The target was the REDY-like protein HapK from Pseudomonadota.

Target sequence: MRIIVLLNLKPGKDEADYLKWAKETDLPTVNSLASVKNFQILKAISLLGNDGQPPYQYIEILDIANMPLFTEETRTNVMTKVAAEFNEWATPTFIITEDLSDAS

Starting minibinder sequence: MTIEEVLERAVRILERIPDPNAEIFLELFEAKLERYRKGLDTPEETEINMKAAYRLVQLVAKGAPNVSEEEVRRLFDIGLRRARELMQ

Co-folded model of the target and the binder:
């Protein structure tokens, strides 16, 4: 199962400081979870074929192998703390998805 | 050395590192160790957690003057071997 996270940094947040936190805390912590197959953070660069601004600054892809275990792991004190830190940086929207590509 | 002893030793290494991220990873390790001690991990989950533990320690031990990279590698070589034995 993949969860897609769309986010913009809150006003006044420094991007370099966010990226430092994301690379040093968020990425290693979430990728350490036994329930998580892979966690990626993508920086939106530009629109394809358009001069406008992307609607979100960052997109996260959370590939979960075991959803019940993920629920348990994210309820721990440490993961609650990391999630709270994330919400200080950004206003994320979490989208639960179904992969239609493998629906045979 | 047992899987539990490897993880306990890794906690002791993390306690020596003054990096703020080492404190976060220590809390994460303690949660993983508690789950392992309760017998809640499958063999596959034990191996995943051992690999994750190695990466977390490597990340914060890099540049830590009181932690040898070789010490960390030797410790987790044992841990990974034990975890793979559970899957056989």
């Amino acid at each position: 199962m993949r969860i897609i996270v769309l986010l913009n940094l809150k006003p006044g947040k420094d991007e370099a400081d966010y990226l430092k936190w994301a690379k040093e805390t968020d990425l290693p912590t979430v990728n350490s979870l036994a329930s998580v197959k892979n966690f990626q953070i993508l920086k939106a660069i530009s629109l394809l074929g358009n001069d406008g601004q992307p609607p979100y600054q960052y997109i996260e892809i959370l590939d979960i192998a075991n959803m019940p275990l993920f629920t348990e792991e994210t309820r721990t004190n440490v993961m609650t703390k990391v999630a709270a830190e994330f919400n200080e940086w950004a206003t994320p929207t979490f989208i639960i998805t179904e992969d239609l590509s493998d629906a045979s | 050395m047992t899987i539990e002893e490897v993880l306990e030793r890794a906690v002791r290494i993390l306690e020596r590192i003054p990096d703020p991220n080492a404190e976060i990873f220590l809390e994460l390790f303690e949660a993983k160790l508690e789950r392992y001690r309760k017998g809640l991990d499958t063999p596959e989950e034990t191996e995943i957690n051992m690999k994750a533990a190695y990466r977390l320690v490597q990340l914060v031990a890099k540049g830590a003057p009181n932690v040898s990279e070789e010490e960390v590698r030797r410790l987790f070589d044992i841990g990974l071997r034990r975890a793979r034995e559970l899957m056989q």

All structures and outcomes described here were predicted by computation, and none was measured in an experiment.

## Round 1: positions 32, 40 and 77

Mutating the binder's lysine 32 to aspartate, leucine 40 to glutamate and aspartate 77 to glutamate greatly reduced predicted binding, leaving no reliable complex. Only Lys32, on helix 2, had made steady contact, packing against target Ser32 and hydrogen-bonding to its backbone. Aspartate cannot donate such a bond, which made it the likeliest cause, though it was not tested alone. The starting design remained the current lead.

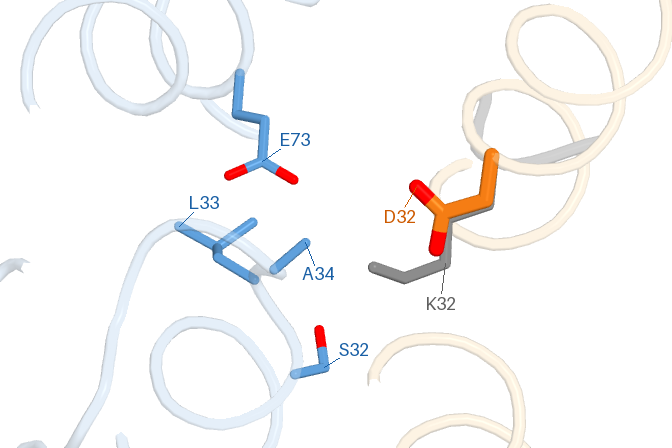
Lysine 32 to aspartate, overlaid on the earlier pose, with the old side chain gray, the new one orange, and target Ser32, Leu33, Ala34 and Glu73 blue. The close-ups each come from a single predicted structure, whose polar contacts are dashed; a bond that most other predictions lack is treated as absent in the text.

## Round 2: position 35

Arginine 35 to valine was predicted to destabilize the complex severely and was dropped. From helix 2, Arg35 had formed a salt bridge with target Glu72. Valine has neither the charge nor the reach for this, and the lack of a well-defined binding mode suggested that the ion pair was an anchor.

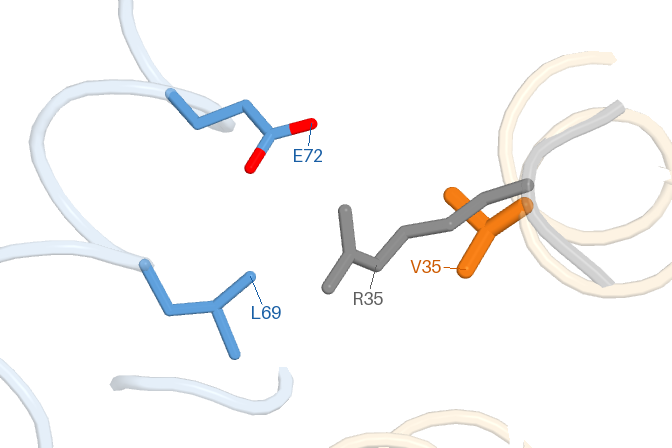
Arginine 35 to valine, overlaid on the earlier pose beside target Leu69 and Glu72.

## Round 3: positions 26 and 52

Leucine 26 to lysine with alanine 52 to lysine improved predicted binding, and this variant became the current lead. Position 26 made no steady contact in either form. On helix 3, Ala52 had simply rested against target Ser32, whereas Lys52 lay along target Asn31, Ser32 and Leu33 and hydrogen-bonded to the backbones of Asn31, Leu33 and Val36.

Exposed carbonyls where a helix gives way to a loop suit an ammonium group, so Lys52 plausibly supplied the gain, although the mutations were not separated. Elsewhere, binder Ala31 gained contact with target Thr76, and binder Lys32 lost its packing but kept its hydrogen bond.

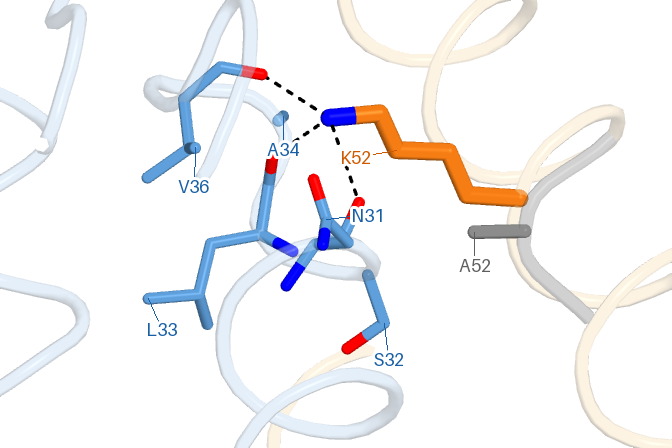
Alanine 52 to lysine, with target Asn31, Ser32, Leu33, Ala34 and Val36.

## Round 4: position 21

With asparagine 21 mutated to glutamate, predicted affinity was much lower, so asparagine stayed. On helix 2, Asn21 had touched target Glu24 and hydrogen-bonded to target Thr25. Glutamate kept the packing but lost the bond and put a negative charge beside Glu24, probably causing repulsion. Binder Ala31 also lost contact with target Thr76.

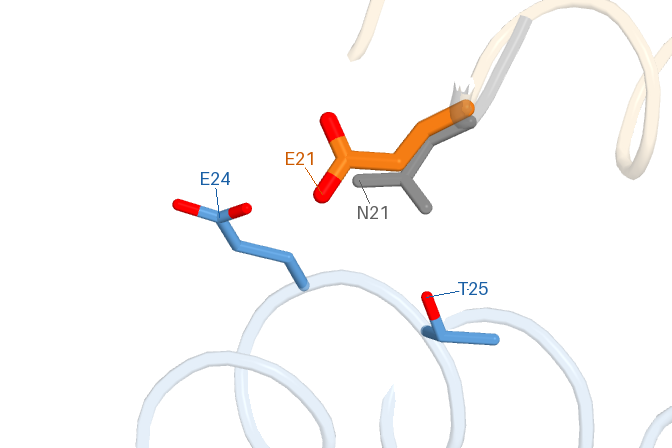
Asparagine 21 to glutamate, with target Glu24 and Thr25.

## Round 5: positions 27, 48 and 63

A variant combining glutamate 27 to glutamine, isoleucine 48 to glutamate and glycine 63 to lysine was predicted to bind more weakly and was set aside. Gln27 still lay against target Val78, but the salt bridge to target Lys81 was gone. Glu48 preserved the contact with target Ala34, Lys63 grazed target Glu24, and binder Leu28 gained contact with target Met79. The lost ion pair or the carboxylate beside a nonpolar alanine could have explained the decline.

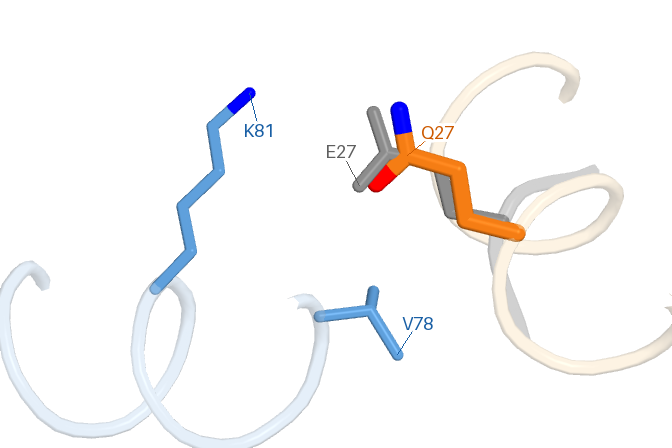
Glutamate 27 to glutamine, with target Val78 and Lys81.

## Round 6: positions 28, 48 and 52

Leucine 28 to tyrosine, isoleucine 48 to tryptophan and lysine 52 to threonine sharply reduced predicted binding and were discarded. Leu28 and Ile48 had packed against target Val78 and Ala34, respectively, where aromatic rings may have been too bulky. Threonine was also presumably too short to replace the hydrogen bonds of Lys52. No dependable arrangement emerged in which to check either idea.

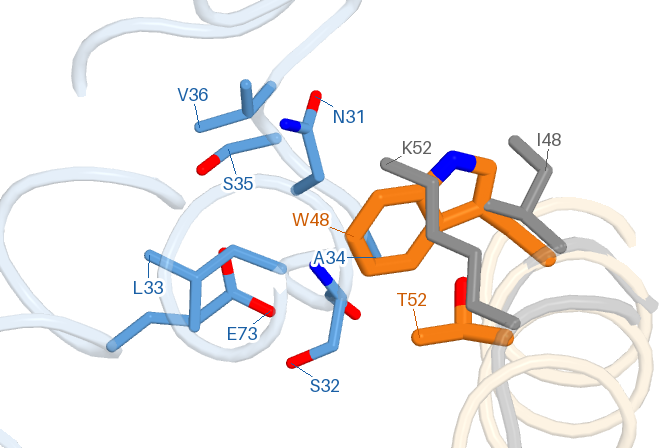
Lysine 52 to threonine and isoleucine 48 to tryptophan, overlaid on the earlier pose near target Asn31 through Val36 and Glu73.

## Round 7: positions 28, 48 and 49

Together, leucine 28 to serine, isoleucine 48 to methionine and asparagine 49 to tryptophan were predicted to destabilize the complex greatly, and the current lead stood. The binder's placement became uncertain. Serine probably gave up the nonpolar contact with target Val78, while methionine changed the shape offered to target Ala34. Tryptophan may have crowded a site where Asn49 had only brushed target Ser32, Ala34 and Glu73.

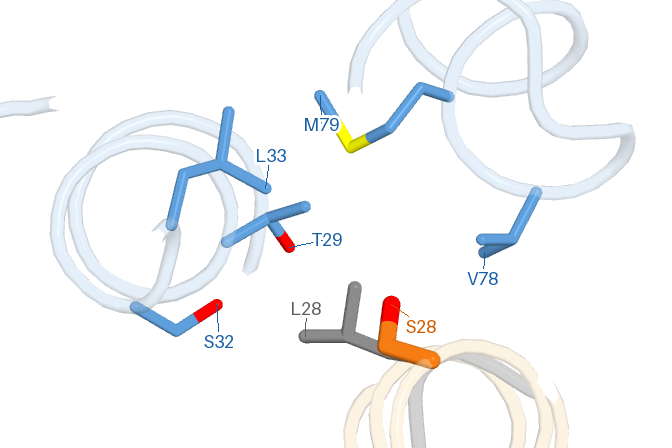
Leucine 28 to serine, overlaid on the earlier pose near target Thr29, Ser32, Leu33, Val78 and Met79.

## Round 8: positions 32 and 52

Lysine 32 to isoleucine with lysine 52 to threonine gave far lower predicted affinity, and neither was kept. Both lysines had donated hydrogen bonds to the target backbone between Asn31 and Val36. Short, branched replacements were unlikely to reproduce these, consistent with the absence of a convincing complex.

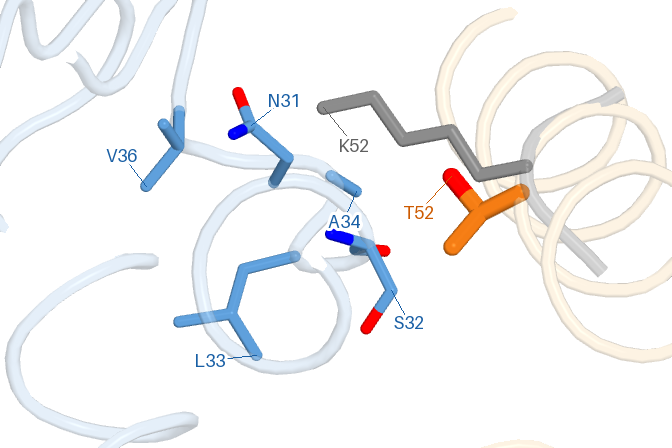
Lysine 52 to threonine, overlaid on the earlier pose near target Asn31 through Ala34 and Val36.

## Round 9: positions 27, 28 and 32

After mutation of glutamate 27 to phenylalanine, leucine 28 to tyrosine and lysine 32 to methionine, the binder was predicted to bind much more weakly than the current lead, which was retained. The mutations removed the polar partners of target Lys81 and the target Ser32 backbone, and enlarged two side chains that had met target Val78. Without a trustworthy bound structure, lost bonds could not be distinguished from crowding.

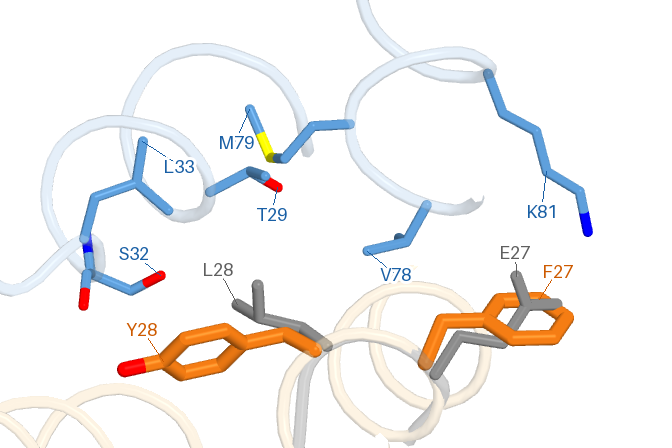
Leucine 28 to tyrosine and glutamate 27 to phenylalanine, overlaid on the earlier pose near target Thr29, Val78, Met79 and Lys81.

## Round 10: positions 25, 32 and 56

Phenylalanine 25 to tyrosine, lysine 32 to glutamate and leucine 56 to alanine greatly reduced predicted binding and were not carried forward. Phe25 and Leu56 had both covered target Pro28, whose nonpolar ring was perhaps poorly served by an added hydroxyl and a shortened side chain. The charge reversal at binder position 32 also removed a hydrogen-bond donor, and no clear docking geometry remained.

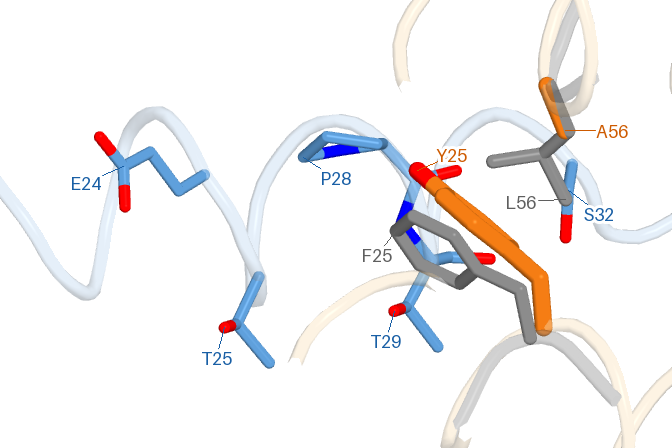
Phenylalanine 25 to tyrosine and leucine 56 to alanine, overlaid on the earlier pose near target Glu24, Thr25, Pro28, Thr29 and Ser32.

## Round 11: position 32

On its own, lysine 32 to glutamine was predicted to destabilize the complex severely, so lysine stayed. Glutamine could in principle donate a hydrogen bond to the backbone of target Ser32, yet the variant could not be placed reliably. This suggested that the site needed the charge or reach of lysine as well as a donor.

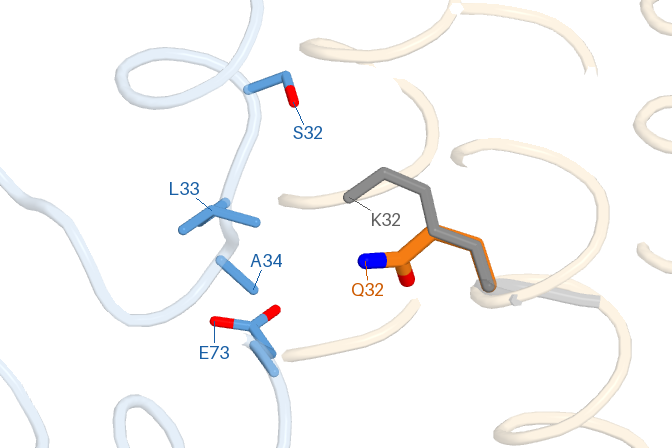
Lysine 32 to glutamine, overlaid on the earlier pose near target Ser32, Leu33, Ala34 and Glu73.

## Round 12: positions 27, 32 and 49

Glutamate 27 to tyrosine, lysine 32 to tyrosine and asparagine 49 to phenylalanine left predicted affinity far lower, and all were dropped. Aromatic rings replaced the partner of target Lys81, the lysine bonded to target Ser32 and a lightly contacting amide. No credible interface formed, so the added surface apparently could not substitute for those polar interactions.

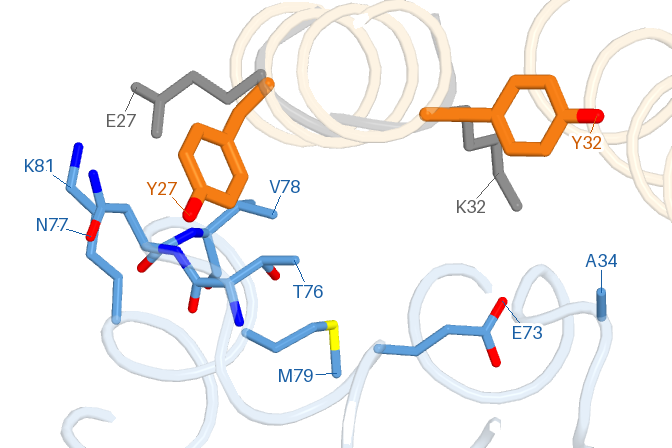
Lysine 32 and glutamate 27 each to tyrosine, overlaid on the earlier pose near target Ala34, Glu73, Thr76, Val78 and Lys81.

## Round 13: position 63

Glycine 63 to lysine improved predicted binding and entered the current lead. Glycine had made no steady contact, and Lys63 only skimmed target Glu24, so direct contact explained little. Attraction to that carboxylate, or a steadier helix 3 without glycine, may have helped. The result also pointed to the other two mutations as the source of the decline in round 5.

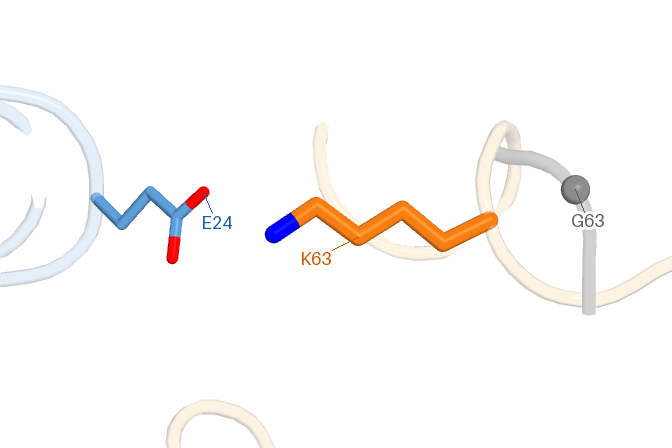
Glycine 63 to lysine, with target Glu24.

## Round 14: positions 28 and 32

With leucine 28 to valine and lysine 32 to histidine, the variant was predicted to bind far more weakly and was set aside. Val28 met target Ser32 instead of Val78, while His32 kept the hydrogen bond to the target Ser32 backbone and touched target Ala34.

Other contacts shifted too. Binder Ile24 settled against target Thr29 and Val78, and binder Asn21 exchanged packing against target Glu24 for a bond to its backbone. Binder Ala31 and Glu45 lost contact with target Thr76 and Leu69, respectively. The shorter side chains seemed to seat the binder less favorably, despite the surviving hydrogen bond.

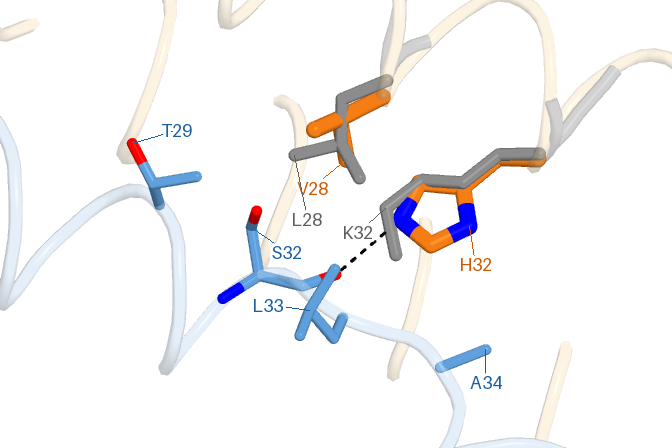
Lysine 32 to histidine and leucine 28 to valine, with the old binder overlaid on the new pose near target Thr29, Ser32, Leu33 and Ala34.

## Round 15: position 32

Lysine 32 to glutamine, now in the presence of Lys63, again greatly reduced predicted binding and was not kept. Without the lysine that bonded to the target Ser32 backbone, the binding mode was unresolved. The extra charge on helix 3 evidently did not compensate.

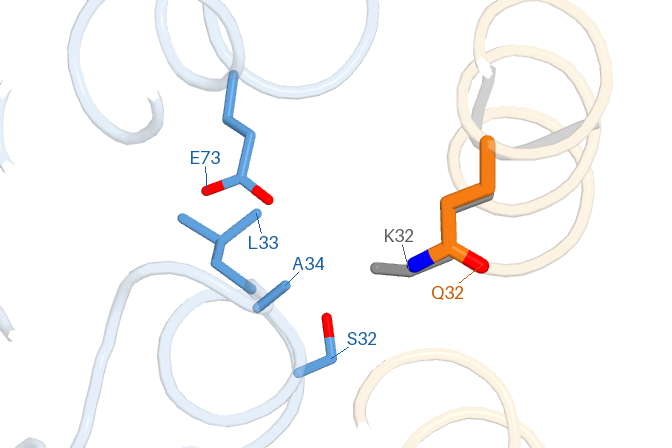
Lysine 32 to glutamine, with target Ser32, Leu33, Ala34 and Glu73.

## Round 16: positions 24, 32 and 56

Isoleucine 24 to leucine, lysine 32 to glutamate and leucine 56 to valine were predicted to destabilize the complex strongly, leaving the current lead in place. Ile24 had lightly touched target Thr25, Thr29, Val78, Val82 and Glu85, and Leu56 had rested on target Pro28. Both replacements were conservative, so the loss of Lys32 was the chief suspect, though no dependable structure was available to confirm it.

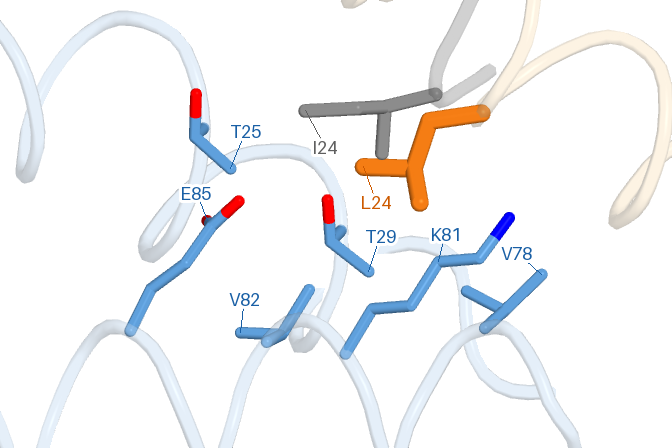
Isoleucine 24 to leucine, with target Thr25, Thr29, Val78, Lys81, Val82 and Glu85.

## Round 17: positions 29, 36 and 58

Phenylalanine 29 to valine, tyrosine 36 to leucine and glutamine 58 to lysine gave much higher predicted affinity, and the variant became the current lead. None of these positions, two on helix 2 and one on helix 3, steadily touched the target before or after, and binder Ala31 lost its contact with target Thr76. The contacts therefore did not explain the gain. Altered packing within the binder or a more positive charge may have contributed, but no single mutation could be credited.

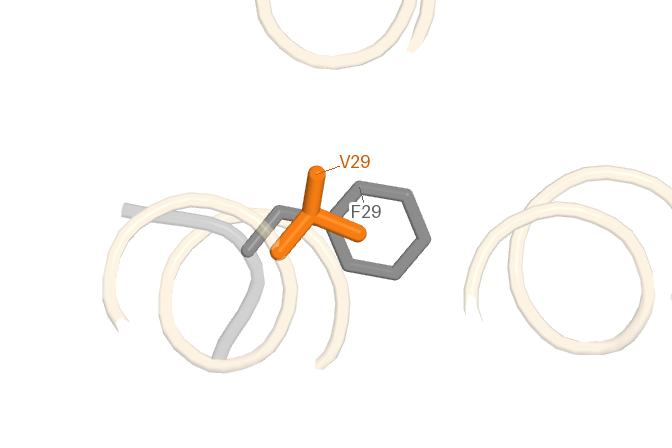
Phenylalanine 29 to valine, with no target residue near enough to be drawn.

## Round 18: positions 25, 27 and 48

Phenylalanine 25 to leucine, glutamate 27 to aspartate and isoleucine 48 to lysine sharply reduced predicted binding and were discarded. Leucine offered less surface to target Pro28, aspartate had less reach toward target Val78 and Lys81, and lysine brought charge to the contact with target Ala34. Any of these might have accounted for the poorly defined complex.

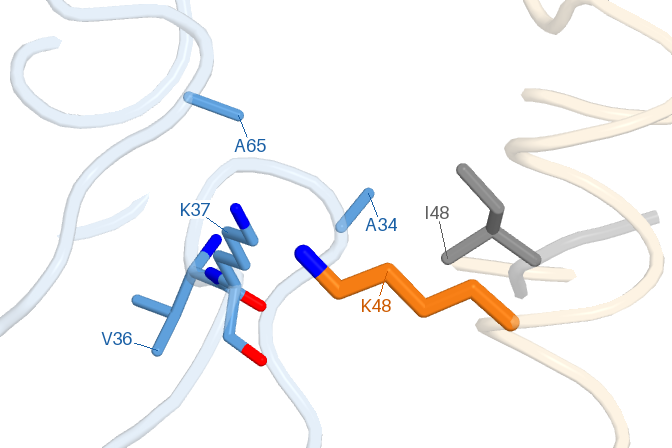
Isoleucine 48 to lysine, with target Ala34, Val36, Lys37 and Ala65.

## The design and its target

The best design in the series was that of round 17, predicted to bind far more tightly than the start, through a confidently modelled interface. It carried Lys26 and Lys52 from round 3, Lys63 from round 13, and Val29, Leu36 and Lys58 from round 17.

Final sequence: MTIEEVLERAVRILERIPDPNAEIFKELVEAKLERLRKGLDTPEETEINMKKAYRLVKLVAKKAPNVSEEEVRRLFDIGLRRARELMQ

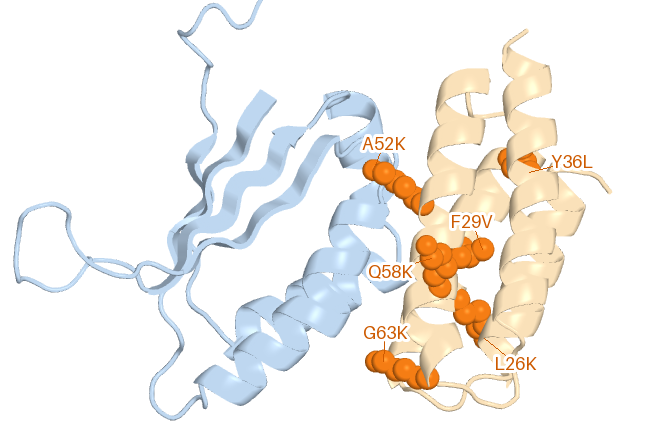
The final complex, with the target pale blue, the binder pale orange and side chains that differ from the start as orange spheres.

The predictions favored long, positively charged donors at binder positions 32 and 52, directed at the target backbone from Asn31 to Val36. They also favored Arg35 opposite target Glu72 and a neutral Asn21 beside target Glu24 and Thr25. Single mutations supported the choices at positions 21, 32 and 35, as well as lysine over glycine at the peripheral position 63. Support for Lys52, and for Glu27 opposite target Lys81, came only from combined mutations.

Around these polar contacts, the favored designs kept nonpolar side chains: Phe25, Leu56 and Leu59 on target Pro28, Leu28 on target Thr29 and Val78, and Ile48 on target Ala34. None was varied alone, and positions away from the interface mattered too. The predictions argued against replacing Lys32, even with another hydrogen-bond donor, against breaking the salt bridges, and against placing an acid beside target Glu24. Less directly, they argued against resizing or charging the side chains that met the target's nonpolar surface.